# Designing a nanobody against a betaproteobacterial decarboxylase

The target is a decarboxylase from Betaproteobacteria, possibly a single domain of it: MPYYLFKILPDRRMEKLAEHTAFREASSQAKALRREIPQGEDYRVKVIFAPTEDEARFVLSQPRTLEPITGDEW

The starting binder is a 118-residue nanobody: QVKLEESGGGLVQAGGSLRLSCAASGRTSSISVMGWFRQTPGKERELVAAISLRYGYTHYADSVKGRFTISRDNAKSTVYLQMNSLKPEDTAVYYCAADADFFDFAYWGPGTQVTVSS

Folding the sequences together gives this model.
Amino acid sequence: MPYYLFKILPDRRMEKLAEHTAFREASSQAKALRREIPQGEDYRVKVIFAPTEDEARFVLSQPRTLEPITGDEW
Amino acid sequence: QVKLEESGGGLVQAGGSLRLSCAASGRTSSISVMGWFRQTPGKERELVAAISLRYGYTHYADSVKGRFTISRDNAKSTVYLQMNSLKPEDTAVYYCAADADFFDFAYWGPGTQVTVSS
Repeated sequence: MPYYLFKILPDRRMEKLAEHTAFREASSQAKALRREIPQGEDYRVKVIFAPTEDEARFVLSQPRTLEPITGDEW
Repeated sequence: QVKLEESGGGLVQAGGSLRLSCAASGRTSSISVMGWFRQTPGKERELVAAISLRYGYTHYADSVKGRFTISRDNAKSTVYLQMNSLKPEDTAVYYCAADADFFDFAYWGPGTQVTVSS
């Protein structure tokens, strides 16, 4: 299952930047890209794994929680 | 804000099995991914397995595919790592981790030792 890197714009547009098979490589590239965001630019770099690019885009387009993950133990 | 606590580590012979548990508490509604990392002395931590809490997508390191299974129980706020067919190379401290923002793992448990003897 690949790791996708996305550029996320404030208007919710998503641009795929890279795809890796290993977490270490994806994490390292994401950190490097975040350091290089020009001052005044308002985008974010996200790492996500999913079976396909379409599913990665779907997950990133959702609120992080639609409902709280709840049970008496949370 | 989030506390993670591992259990289930220990000593096991090669070919054996262990099940690790990680209980999450605190403000867990913002967590989207939990996973297991492991570390041997002198090496960097490596991701072993991860699970999307909401969508159930799983990831495994190549070295553990087919032997380890990650799962979750949302009612108990707990993730599990079932480790089968253990090898001496699996000996490490296993850490539970949770993200603060997609794959930005900010929350860590204290770690649990897994030792696999020949």

The site includes the target's strand from Arg44 to Phe49, neighbouring helices, and loops near both chain ends. Numbering is sequential along each chain, with no antibody scheme. All structures are predicted, and each effect comes from a computed assessment of the interface rather than a measurement.

Each candidate modifies the current lead, the best design so far. At first this is the starting nanobody, which has no reliable pose on the target.

## Across the binding loops

Problem: R54G+D99P removes charges from CDR2 and CDR3, where no contacts can yet be assigned. Would adopting it improve predicted binding?

Solution: No, a setback. There is still no trustworthy pose, so contacts cannot explain the decline.

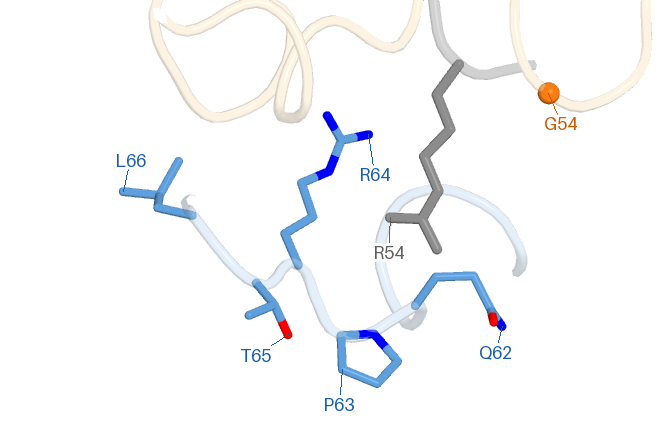
R54G near target Gln62 to Leu66, with the old side chain gray, the new one orange and target residues blue. Here and below, any dashes link polar atoms that lie close in one sampled model; the discussion ignores those that don't recur across predictions.

Problem: T28I+F103E alters CDR1 and CDR3, again without known contacts. Is the effect on predicted affinity positive, negative or null?

Solution: Strongly positive, and this becomes the current lead. A confident pose appears, with binder Glu103 forming salt bridges to target Arg44 and Lys46 and a backbone hydrogen bond with Arg34. Binder Ile28 only grazes target Thr70. An acid plausibly suits this basic patch, though the replacements are not tested separately.

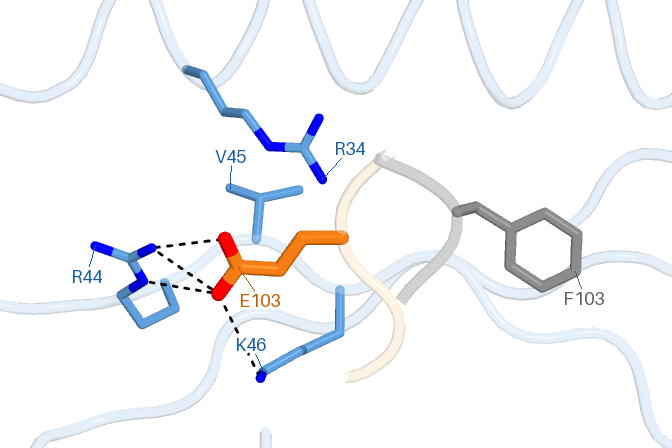
F103E beside target Arg34, Arg44 and Lys46, with the designs superimposed.

Problem: I28T+F102H changes Ile28 and CDR3's Phe102, which rests on target Lys46, Ile48, Val59 and Leu60 and hydrogen-bonds to Val47, backbone to backbone. What happens to the modelled strength of the complex?

Solution: It weakens greatly. Binder Thr28 brushes target Trp74, while His102 keeps the strand contacts but loses Val59 and Leu60. Binder Tyr57 also leaves target Met1 and Phe49 for Glu55. Smaller, more polar histidine may cover the hydrophobic patch poorly, although Thr28 could contribute.

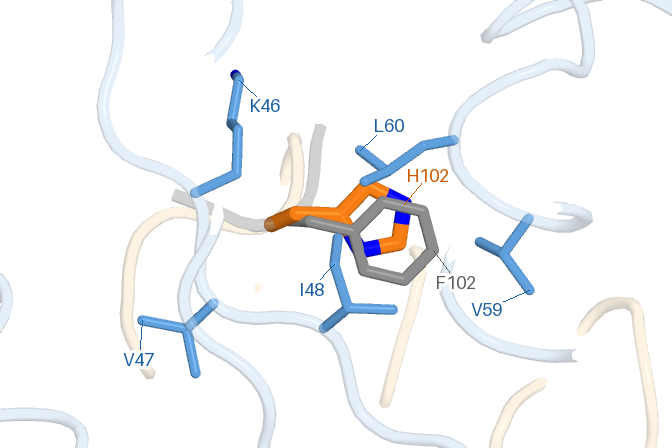
F102H among target Lys46, Val47, Ile48, Val59 and Leu60.

Problem: L53D+Y57V alters CDR2. Leu53 contacts target Ile69, and Tyr57 lies against Met1, Phe49, Ala50 and Pro51 while hydrogen-bonding to Glu55. Is the predicted binder stronger or weaker?

Solution: Much weaker, with no dependable pose. Valine probably cannot cover what the ring does, and aspartate brings charge to a nonpolar contact. Either could be responsible.

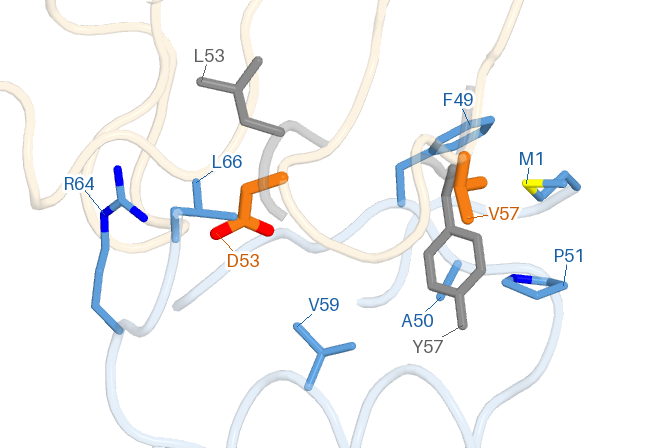
L53D+Y57V with target Met1, Phe49, Pro51 and Leu66.

Problem: S52T+E103F enlarges CDR2's Ser52, which touches target Phe49, and replaces the glutamate paired with Arg44 and Lys46. Would this improve the lead's predicted binding?

Solution: No, a large setback, and the pose becomes uncertain. Phenylalanine cannot form salt bridges, a likely cause, though Thr52 may also matter.

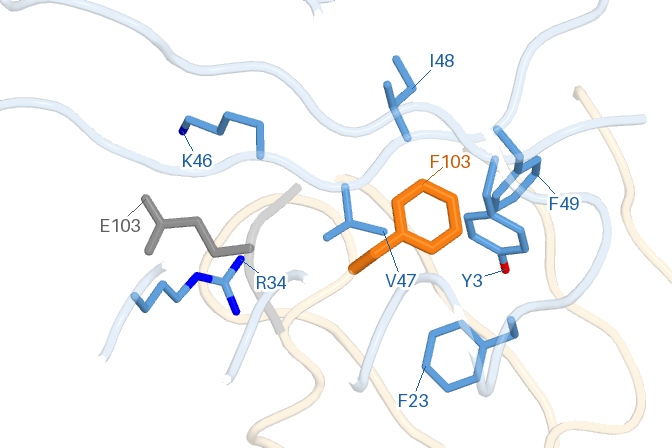
E103F superimposed on the lead's pose, near target Phe23, Arg34 and Lys46.

## Around the edges of the site

Problem: I31L reshapes a CDR1 side chain that just reaches target Ile69. Which way does predicted affinity move?

Solution: Up, and I31L joins the current lead. Leu31 makes no lasting target contact, but framework Asn74 now meets target Trp74, while binder Arg54 loses its hydrogen bond to target Glu67's backbone. The benefit seems indirect, perhaps from how the loop settles.

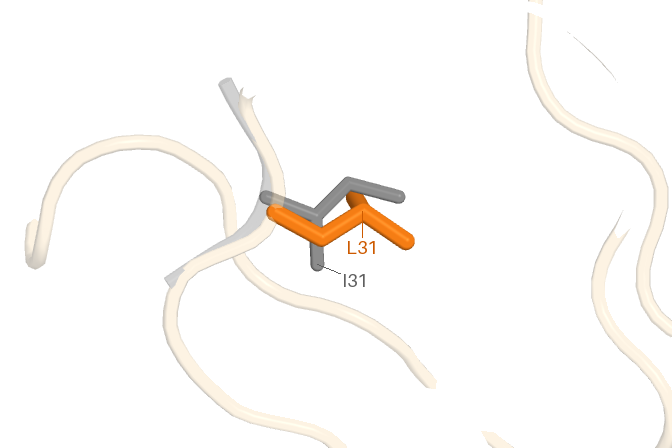
I31L, with no target residue close enough to draw.

Problem: D104E lengthens a CDR3 acid that lightly touches target Lys31. What does it do to the modelled complex?

Solution: It weakens it sharply, leaving no reliable pose. So faint a contact does not explain this. With charge unchanged, aspartate's compact shape may matter to the loop.

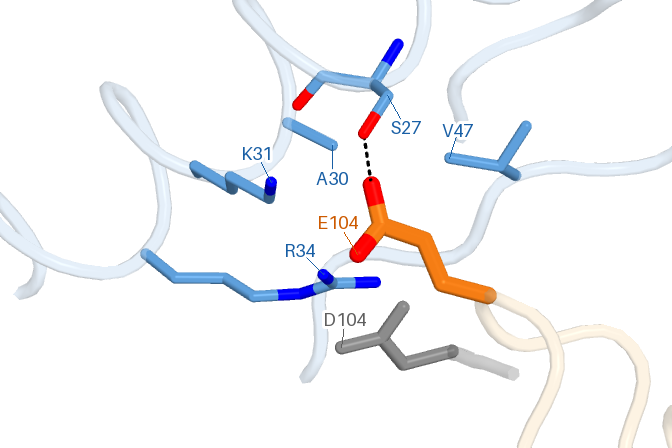
D104E near target Ser27, Lys31 and Arg34.

Problem: L53Y+R54Y puts two rings in CDR2. Leu53 now rests on target Trp74, and Arg54 skims Glu67 and Ile69. Would you expect a stronger or weaker binder?

Solution: The prediction is far weaker. Binder Tyr54 contacts target Arg64, but Tyr53 finds no steady partner, and binder Met34, Asn74 and Ser77 all lose target Trp74. The rings may disrupt the tryptophan's seat.

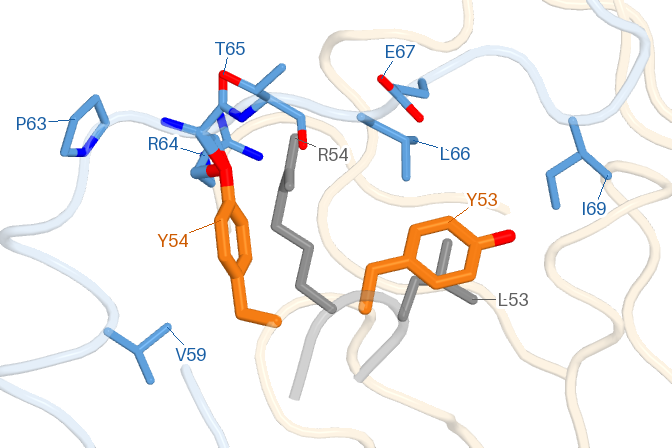
L53Y+R54Y near target Arg64, Leu66, Glu67 and Ile69.

## The target's strand and its neighbours

Problem: S52R puts a long, charged side chain where binder serine touches target Phe49. Would it improve predicted binding?

Solution: No, a major setback, without a credible pose. Arginine probably fits badly against the ring, at a position that may be particular about both size and polarity.

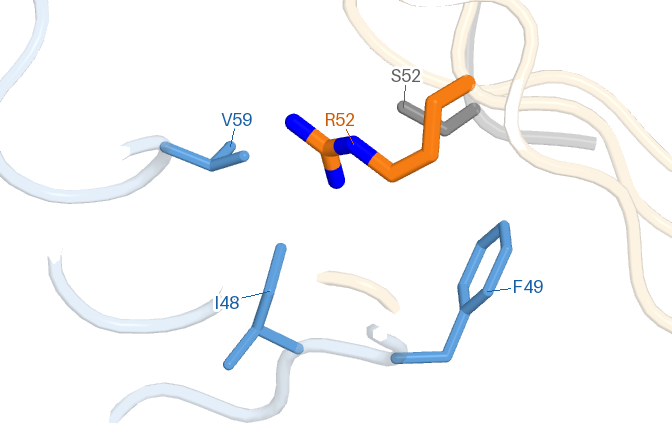
S52R beside target Ile48, Phe49 and Val59.

Problem: S29F+F102Y replaces CDR1's Ser29, which grazes target Ile69, and adds a hydroxyl to the ring on target Lys46, Ile48, Val59 and Leu60. What is the effect on predicted affinity?

Solution: Positive, and both replacements enter the current lead. Binder Phe29 settles against target Pro68, while Tyr102 keeps phenylalanine's contacts, including the backbone bond to Val47. Aromatic rings pack well on proline, which may help, but the credit cannot be divided.

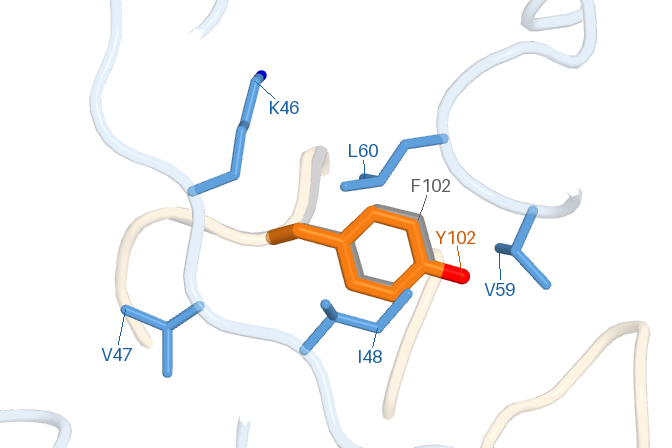
F102Y among target Lys46, Val47, Ile48, Val59 and Leu60.

Problem: I28T+E103Y replaces binder Ile28, now against target Trp74, and the glutamate bridging Arg44 and Lys46. How does the modelled complex respond?

Solution: It weakens greatly and has no assured pose. Tyrosine, like phenylalanine, lacks the charge this patch seems to favor. However, Thr28 also offers less nonpolar surface, and it has accompanied a steep decline before.

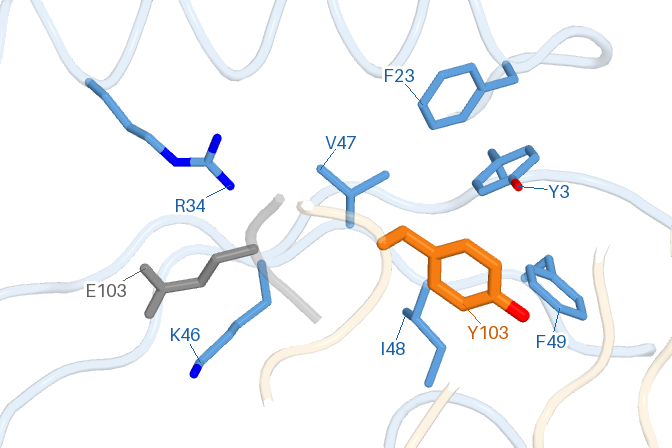
E103Y superimposed on the lead's pose, near target Phe23, Arg34 and Lys46.

Problem: V33M+D104V changes CDR1's Val33, which contacts target Phe49, and the aspartate at the fringe of target Lys31. Is the predicted binder stronger or weaker?

Solution: Far weaker, with its placement uncertain. Methionine may crowd Phe49, or the loop may need aspartate, as D104E suggests.

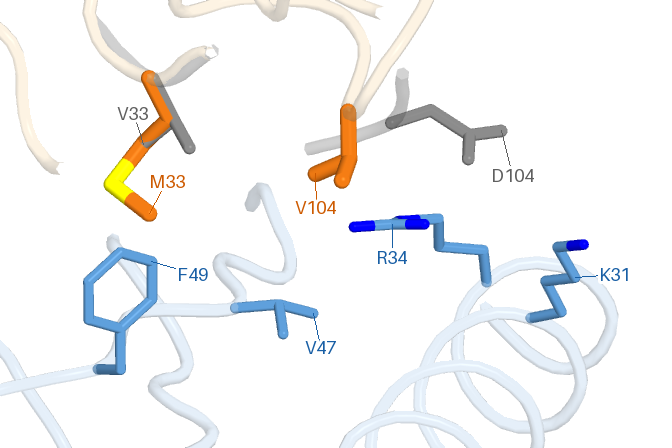
V33M+D104V superimposed on the lead's pose, near target Lys31, Arg34 and Phe49.

Problem: S52A+Y57K removes binder Ser52's hydroxyl beside target Phe49 and replaces the ring covering Met1, Phe49, Ala50 and Pro51. Would this improve on the lead in prediction?

Solution: No, a severe setback, with no convincing pose. Lysine, like valine, probably substitutes poorly for a broad aromatic face. Alanine's share is unknown.

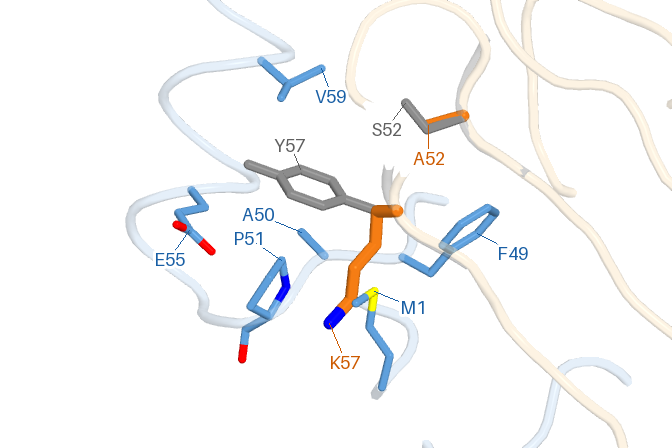
S52A+Y57K superimposed on the lead's pose, near target Met1, Phe49 and Pro51.

## The target's helix and chain ends

Problem: R54N+Y102F shortens binder Arg54, now brushing target Thr65 and Glu73, and removes the hydroxyl from the ring spanning Lys46, Ile48, Val59 and Leu60. Is the effect on predicted affinity positive, negative or null?

Solution: Negative. Asn54 has no persistent contact, and Phe102 retains all of tyrosine's. The contacts explain little, though arginine's reach or the hydroxyl might help.

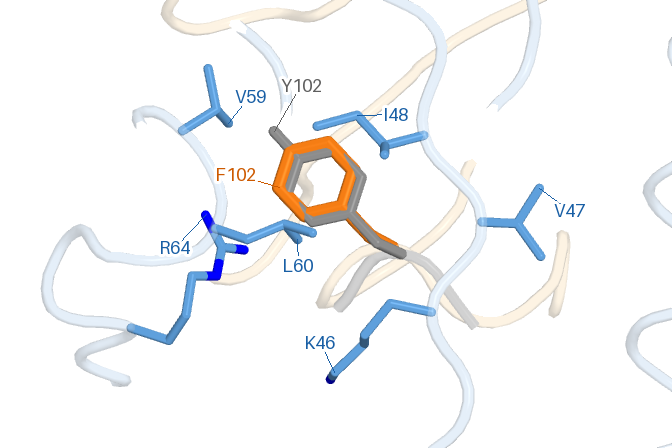
Y102F among target Lys46, Ile48, Val59, Leu60 and Arg64.

Problem: F29N+H59L replaces the ring on target Pro68 and CDR2's His59, which hydrogen-bonds to target Met1's backbone and contacts Tyr3 and Phe49. What does this do to predicted binding strength?

Solution: It falls steeply, and the pose is no longer reliable. Leucine's side chain cannot hydrogen-bond, and asparagine offers proline little surface. Either loss could matter.

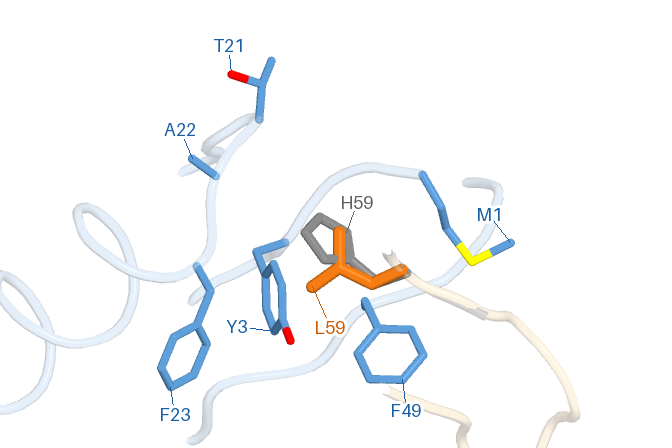
H59L superimposed on the lead's pose, near target Met1, Tyr3 and Phe49.

Problem: F29N+Y55N replaces binder Phe29, on target Pro68, and CDR2's Tyr55, on target Val59. Is the modelled binder stronger or weaker?

Solution: Much weaker, with no trustworthy pose. Small polar groups probably suit these nonpolar partners poorly. Both F29N candidates fall sharply, but neither isolates it.

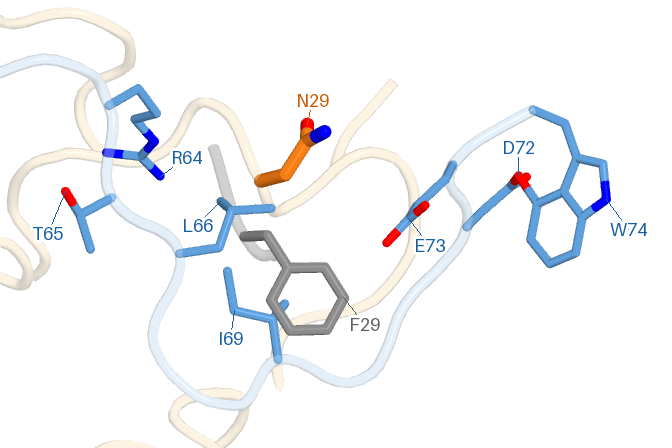
F29N near target Leu66, Ile69 and Trp74.

## The assembled interface

The best design carries T28I+S29F+I31L+F102Y+F103E and is predicted to bind far better than the start, with a confident interface: QVKLEESGGGLVQAGGSLRLSCAASGRIFSLSVMGWFRQTPGKERELVAAISLRYGYTHYADSVKGRFTISRDNAKSTVYLQMNSLKPEDTAVYYCAADADYEDFAYWGPGTQVTVSS

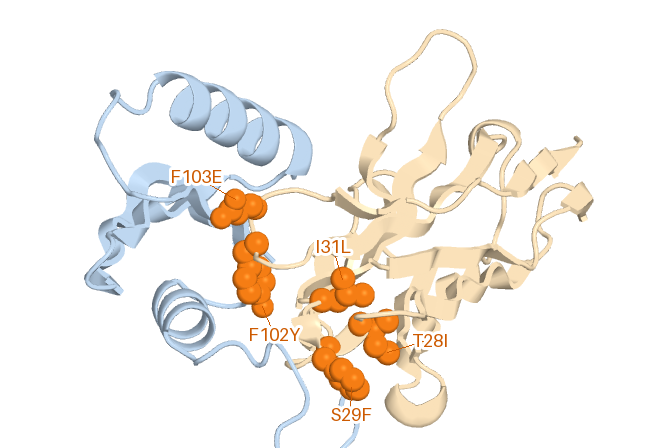
The whole complex, with the target pale blue, the binder pale orange and side chains differing from the start as orange spheres.

## What this target wants

The predictions favor a CDR3 that pairs with the target's strand. An acid at binder position 103 meets target Arg44 and Lys46, and Asp101, never varied, bridges Lys46 and Arg64. Between them, tyrosine or phenylalanine at 102 covers target Ile48, Val59 and Leu60. Position 104 does best as aspartate.

Around target Phe49, the models favor compact binder Val33 and Ser52, aromatic Tyr57 and hydrogen-bonding His59. Binder Ile28, Met34 and Leu53 help enclose target Trp74, with leucine at 31 apparently assisting indirectly. Binder Phe29 and Tyr55 cover target Pro68 and Val59, while Phe37, Leu47 and Phe105 meet target Phe23.

The predictions argue against arginine at binder position 52 and glutamate at 104, each tested alone. With less certainty, since the evidence comes from paired replacements, they also discourage losing the acid at 103, adding rings at 53 and 54, and trading nonpolar contacts for polar or charged side chains.